Biochemist: What is the target, and what are we starting from?

Structural biologist: It is an antibiotic biosynthesis monooxygenase from Bacillales, possibly just one domain of the protein. The binder is a nanobody.

Target sequence: MFVKIYQYRIQPNKEEEYLEIQEKAAAIYAKHIDLKSVHIIYNANHSKWIQITWFKDEESYNRGIKLVNKEIERKKDLWQAFQSVLESRN

Starting nanobody: QVQLQESGGGLVQPGGSLRLSCAASGSVSSILAMGWYRQPPGKQREWVATIVDEDITLYADSVKGRFAISRDNAKNTVYLQMNDLKPEDTAVYYCNAITERGGSWGQGTQVTVSS

Numbering is sequential along each chain, with no antibody scheme. Every structure and outcome here comes from prediction, and no binding has been measured.

Biochemist: Where does the nanobody sit?

Structural biologist: On a sheet surface that includes target V3, I5, I41, I50 and W54, bordered by polar N43, N45, H46 and K48. Binder CDR1 and CDR3 reach the first strand, CDR2 meets the polar border, and framework W47 rests against target M1 and W54. We compare each mutant with the best design so far, the reference.

Biochemist: The first mutant has L32T in CDR1, D55G in CDR2 and I98T in CDR3. What do those residues do beforehand?

Structural biologist: Binder L32 lies against target I5, D55 hydrogen-bonds to target N45, and I98 covers target V3 and I5. The mutant ranks better and becomes the reference. Its pose shifts: T32 makes a backbone hydrogen bond to target Q7, G55 has no lasting contact, and T98 only grazes I5. Binder A33 now meets I5, and framework Y37 engages target F2 and the V3 backbone, while binder I56 leaves target I41 and N43. Smaller side chains may permit this reseating, but no edit can be singled out.

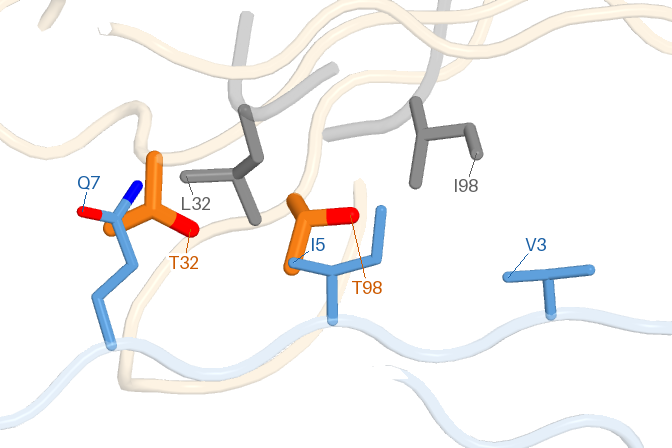
L32T and I98T near target V3, I5 and Q7, with old side chains gray, new ones orange and target residues blue. In every panel, a dashed line is a polar contact in that particular model; the text follows the consensus of the predictions, so the two can differ.

Biochemist: What about D53Q in CDR2?

Structural biologist: Binder D53 forms a salt bridge with target K48. The edit is predicted to be severely damaging, and no reliable pose emerges. Glutamine is longer and neutral, so losing the charge pair is a likely cause.

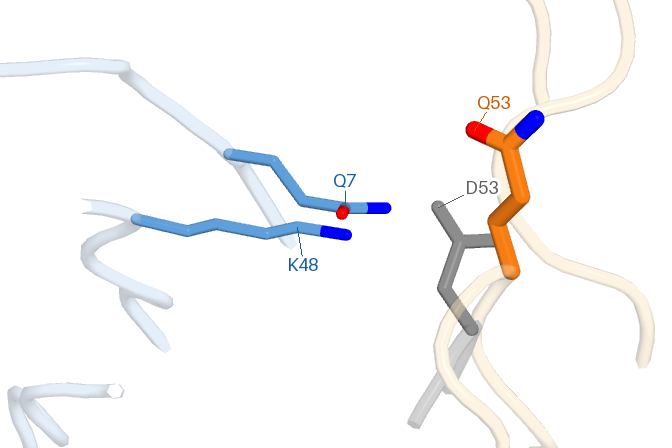
D53Q with target Q7 and K48.

Biochemist: And T32L with E100D in CDR3?

Structural biologist: Binder T32 bonds to and leans on target Q7, while E100 has no persistent partner. This pair underperforms in silico. L32 keeps both Q7 contacts and D100 remains unengaged, so the contacts don't explain the decline.

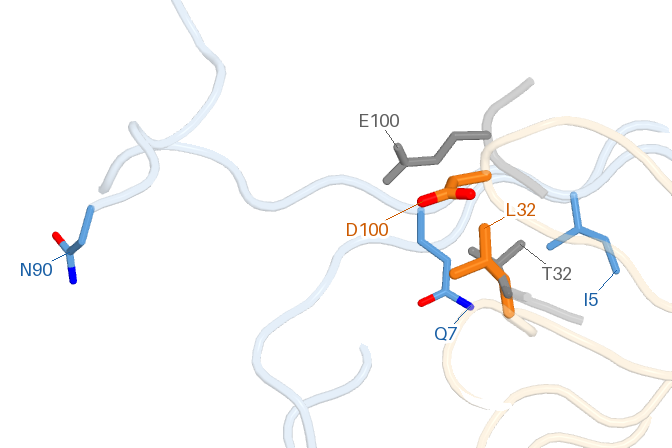
T32L and E100D with target I5, Q7 and N90.

Biochemist: Suppose we combine E54D and G55D in CDR2.

Structural biologist: Binder E54 hydrogen-bonds to target N43 and lies against H46, whereas G55 holds nothing. The modelled interaction gets stronger, and both edits are kept. D54 bonds to H46, D55 bonds to target N43 and N45, and binder I56 regains N43. Short carboxylates seem to suit this cluster of hydrogen-bond donors, though their contributions can't be separated.

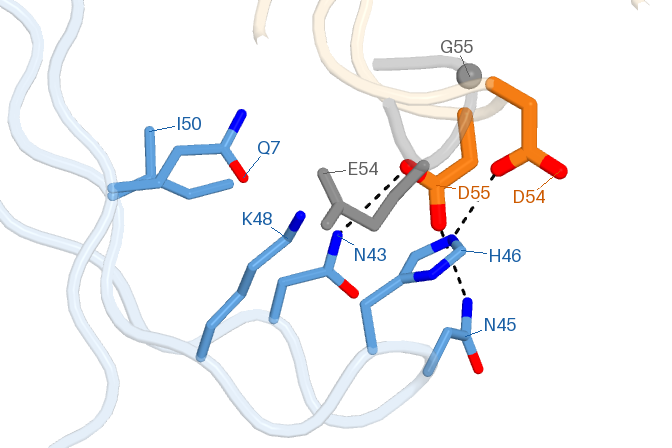
E54D and G55D among target Q7, N43, N45, H46, K48 and I50.

Biochemist: What does V52I do in that same loop?

Structural biologist: Binder V52 sits on target I5 and I50. The edit is predicted to be advantageous and joins the reference. Isoleucine keeps both contacts and also reaches the target's own I52. Its extra carbon probably fills this hydrophobic patch more fully.

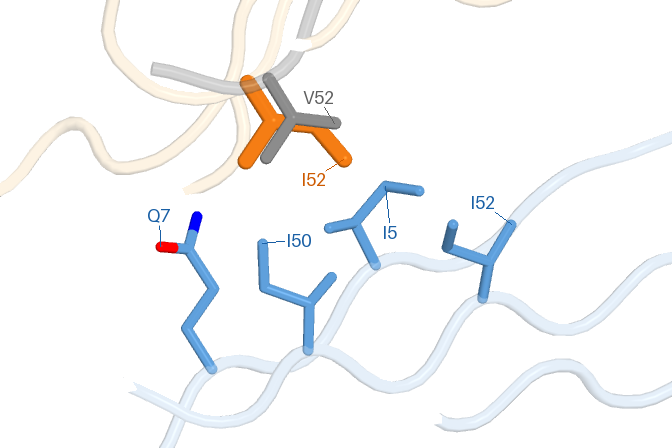
V52I with target I5, Q7, I50 and I52.

Biochemist: And I56Q, also in CDR2?

Structural biologist: Binder I56 rests against target N43. The mutant ranks far worse. Q56 hydrogen-bonds to target Q7 and N43 and touches H46, but the pose moves. Binder Y37 and R45 come against target W54, while the T32 bond to Q7, the A33 contact with I5 and the Y37 contact with F2 disappear. The new bonds apparently cost too much along the target's first strand.

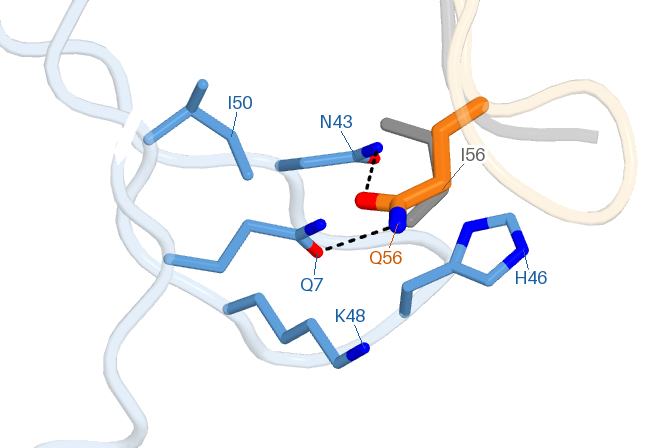
I56Q with target Q7, N43, H46, K48 and I50, the old binder laid onto the new pose.

Biochemist: How about A33D in CDR1 together with T50S and D55P in CDR2 and T98S?

Structural biologist: Binder A33 and T50 contact target I5, T98 skims it, and D55 bonds to target N43 and N45. The set outperforms the reference in silico, so all four edits carry forward. D33 still meets I5, S50 just brushes it, and P55 and S98 have no lasting contacts. Binder I52 loses target I52, and binder I56 loses N43. These contacts don't account for the gain. Proline might stiffen CDR2, but that is conjecture.

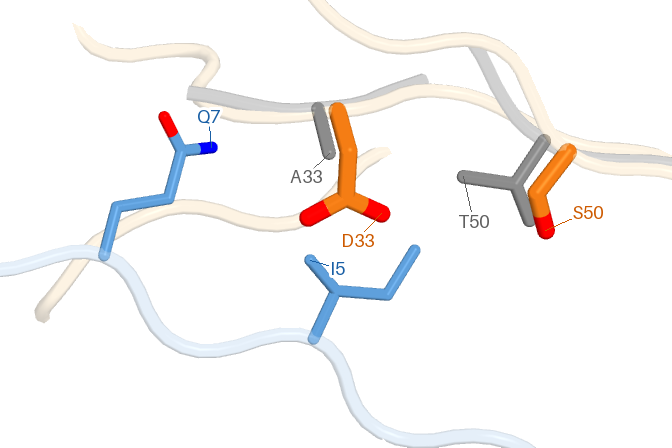
A33D and T50S beside target I5 and Q7.

Biochemist: What happens with D33G, D54W, L58F and E100D?

Structural biologist: Binder D33 lies on target I5, D54 bonds to target H46, L58 in CDR2 meets target I52, and E100 grazes target R89. Together the edits are predicted to destabilize the complex greatly. G33 hardly reaches I5, W54 leans on H46 without the bond, and D100 is unengaged. F58 spans target I52 and W54, and binder T32 gains a bond to the I5 backbone. Those additions may not repay the losses, but the blame can't be divided.

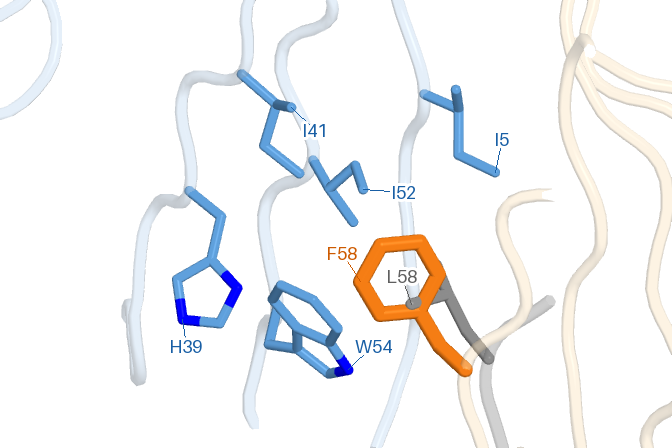
L58F with target I5, H39, I41, I52 and W54.

Biochemist: Take T32A, D53Y, L58H and S98A.

Structural biologist: Binder T32 bonds to target Q7, L58 touches target I52, and S98 has no regular partner. D53 bonds to target N43, lies against H46 and pairs with K48. The mutant underperforms badly in silico, with no dependable pose. Removing the D53 charge could be enough, judging by D53Q, although the other edits may contribute.

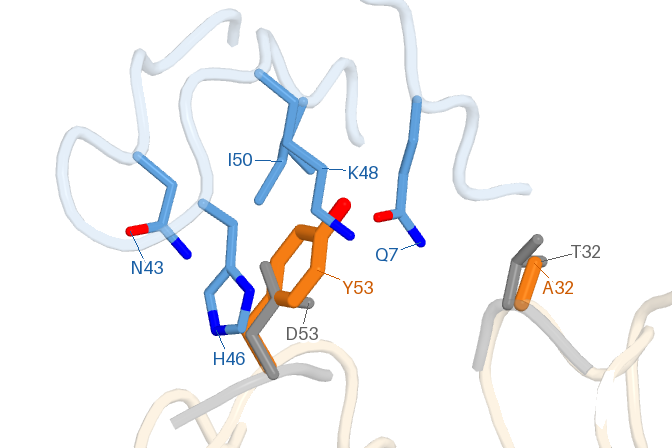
D53Y and T32A with target Q7, N43, H46, K48 and I50, the mutant laid onto the reference's pose.

Biochemist: What of D54Q with S98Q?

Structural biologist: Binder D54 bonds to target H46, and S98 is free. The modelled interaction gets weaker. Q54 keeps that bond and touches target N45, and Q98 bonds to target K4. However, binder D53 loses N43, H46 and its K48 salt bridge. Disturbing that neighbour probably outweighs the new contacts.

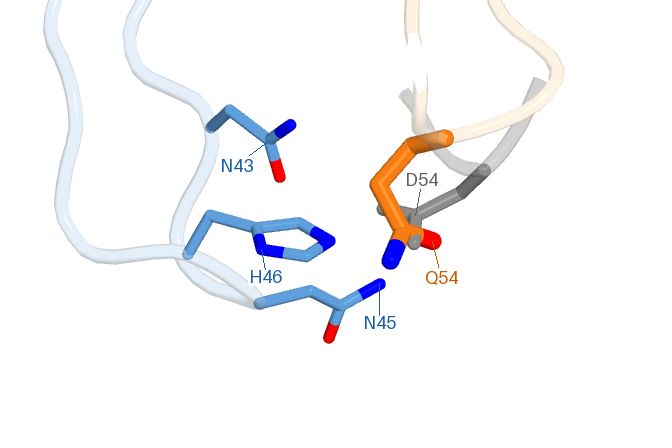
D54Q with target N43, N45 and H46.

Biochemist: And S50N alone?

Structural biologist: Binder S50 makes only glancing contact with target I5. The edit is predicted to be tolerated, ranking about the same, and the reference keeps serine. N50 sits more fully against I5, but a polar amide presumably gains little from a hydrocarbon surface.

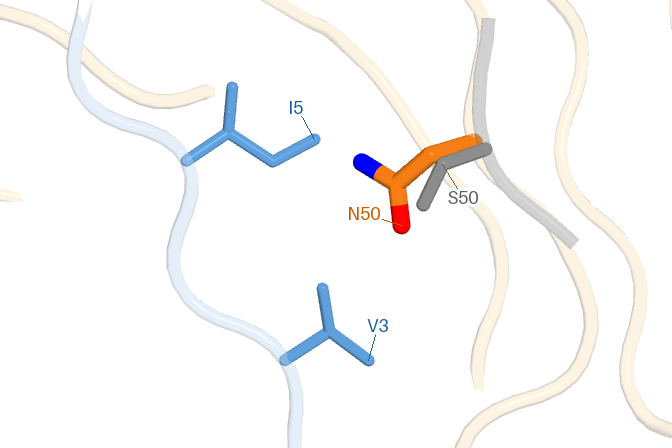
S50N with target V3 and I5.

Biochemist: How do T32S, D53W and L58F fare?

Structural biologist: Binder T32 holds target Q7, D53 engages target N43, H46 and K48, and L58 meets target I52. This combination ranks far worse. S32 retains the backbone bond and F58 touches target I5 and I52, but W53 finds no stable contact. The missing D53 interactions are again a plausible cause, though L58F may share the blame.

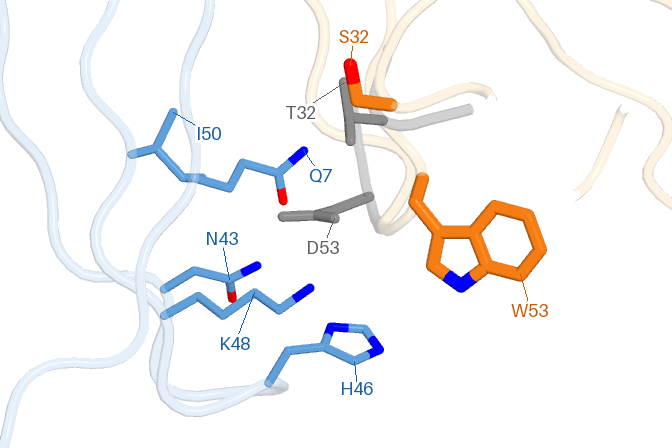
D53W and T32S with target Q7, N43, H46, K48 and I50.

Biochemist: Consider T32L, D33A, D54E and L58K.

Structural biologist: The old binder residues contact target Q7, I5, H46 and I52, respectively. The mutant is predicted to be highly damaging, and it can't be placed with confidence. With four contact positions altered and no trustworthy pose, the cause stays open.

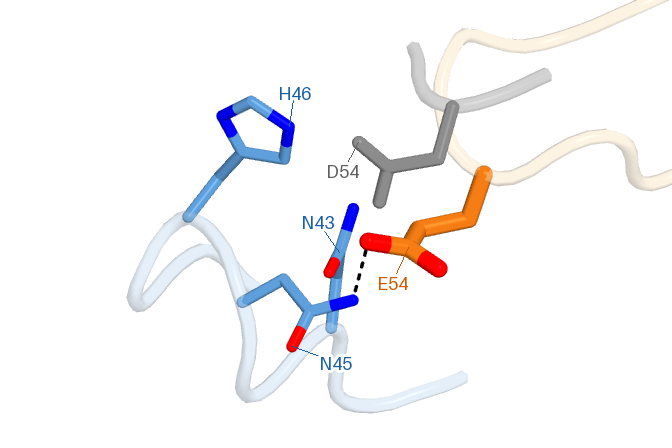
D54E with target N43, N45 and H46.

Biochemist: What does S98L do by itself?

Structural biologist: Binder S98 has no sustained contact with the target. With leucine, the design ranks worse. L98 only brushes target K4 and I5, so it may add hydrophobic bulk without finding a place to bury it.

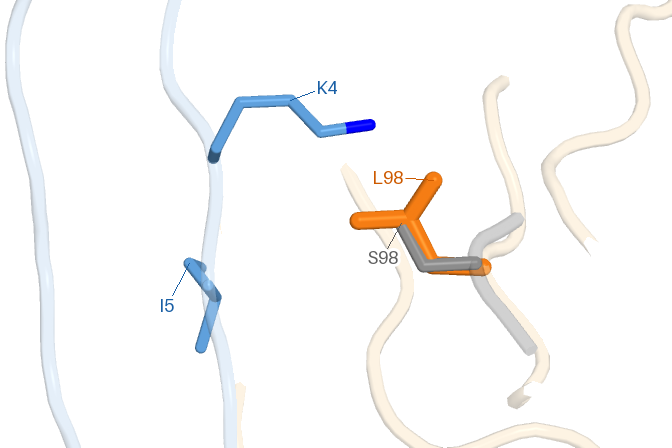
S98L with target K4 and I5.

Biochemist: And T32N, D33A, D54E and E100R together?

Structural biologist: Binder T32 bonds to target Q7, D33 meets target I5, D54 bonds to target H46, and E100 skims target R89. They are predicted to destabilize the complex. N32 and A33 preserve their contacts, R100 has no steady partner, and binder I52 regains target I52. E54 merely grazes target N45 and H46, so the lost hydrogen bond is one candidate explanation.

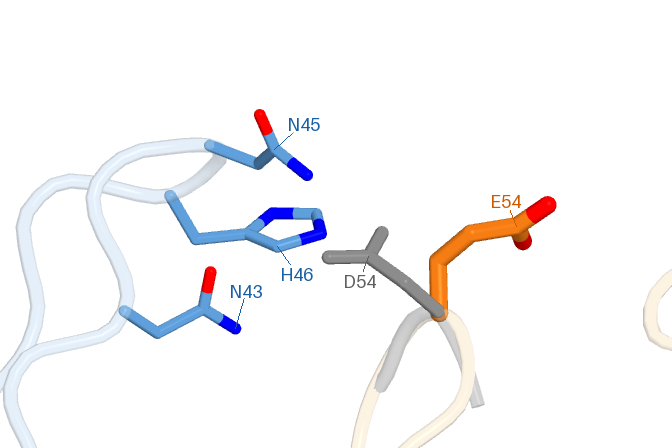
D54E beside target N43, N45 and H46.

Biochemist: What if D54E is paired with L58K?

Structural biologist: Binder D54 bonds to target H46, and L58 lies against target I52. The modelled interaction gets much weaker. E54 scarcely touches H46, while K58 and binder I52 both contact target I52. The previous mutant also had D54E and fell less, which suggests that a charge beside this hydrophobic patch is costly. The mutants differ elsewhere too, so that remains an inference.

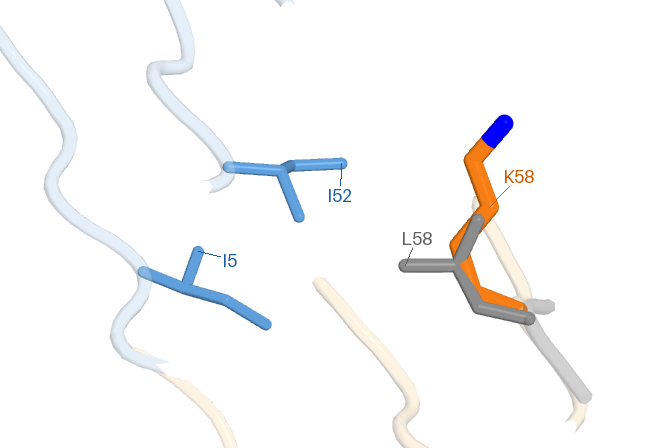
L58K with target I5 and I52.

Biochemist: What about D33Y?

Structural biologist: Binder D33 rests on target I5. The mutant ranks about level with the reference, which keeps aspartate. Y33 contacts I5 and bonds to its backbone, but binder I52 trades I5 for target Q7. The gain and loss may cancel.

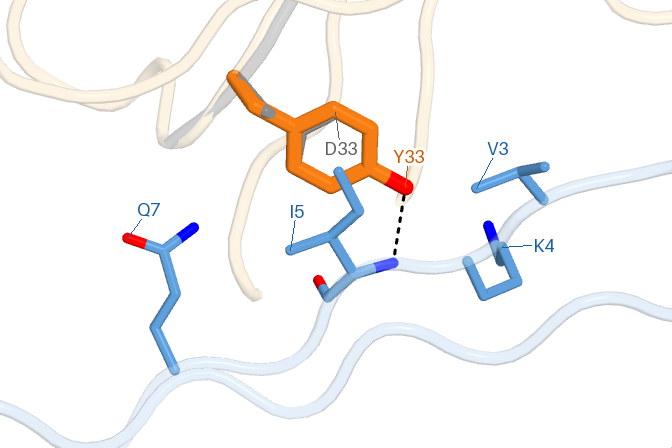
D33Y with target V3, K4, I5 and Q7.

Biochemist: And D33E with L58S?

Structural biologist: Binder D33 touches target I5, and L58 touches target I52. The pair is predicted to be very damaging, leaving no credible pose. Since position 33 accepts even tyrosine, losing leucine's hydrophobic contact is the likelier cause, though neither edit appears alone.

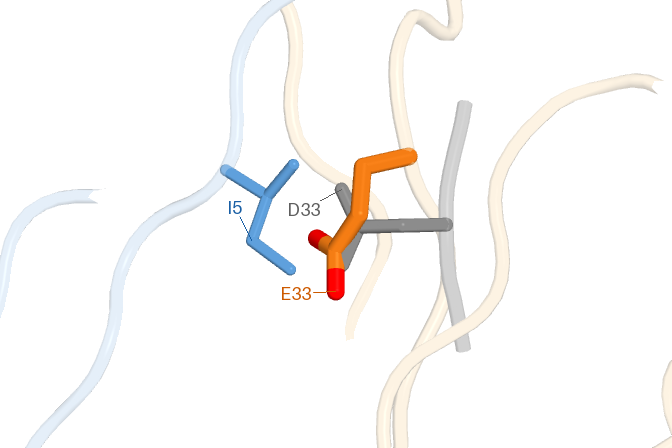
D33E with target I5.

Biochemist: Which design comes out best overall?

Structural biologist: The current reference, which differs from the start by L32T, A33D, T50S, V52I, E54D, D55P and I98S.

Final nanobody: QVQLQESGGGLVQPGGSLRLSCAASGSVSSITDMGWYRQPPGKQREWVASIIDDPITLYADSVKGRFAISRDNAKNTVYLQMNDLKPEDTAVYYCNASTERGGSWGQGTQVTVSS

It ranks far better than the starting design, and its predicted interface is moderately confident.

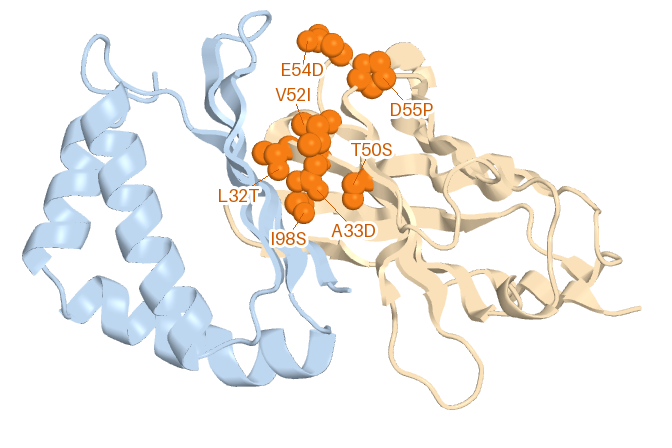
The whole final complex, with the target pale blue, the binder pale orange and side chains that differ from the start as orange spheres.

Biochemist: So what does this target want from a binder?

Structural biologist: The predictions favor hydrophobic side chains over the sheet and short acidic ones at its polar border. Binder I52 covers target I5 and I50, and it beats valine as a single edit. Binder L58 meets target I52, and every mutant replacing it ranks far worse, although always with other edits. Binder D53 pairs with target K48 and bonds to N43, and has the clearest case for staying unchanged. D54 appears to have the right length and charge for target H46.

The framework also carries the modelled interface, though no edit tests it. Binder Y37 engages target F2 and V3, W47 covers target M1, V3 and W54, Q44 meets target D57 and E59, and R45 pairs with target E58.

Threonine is favored at binder position 32, though other residues make the same backbone bond to target Q7. Position 98 seems best kept small and polar, while 33 and 50 allow some variety. The predictions argue against neutralizing D53, lengthening D54, replacing L58 or putting glutamine at 56, where extra hydrogen bonds come at the expense of the overall pose.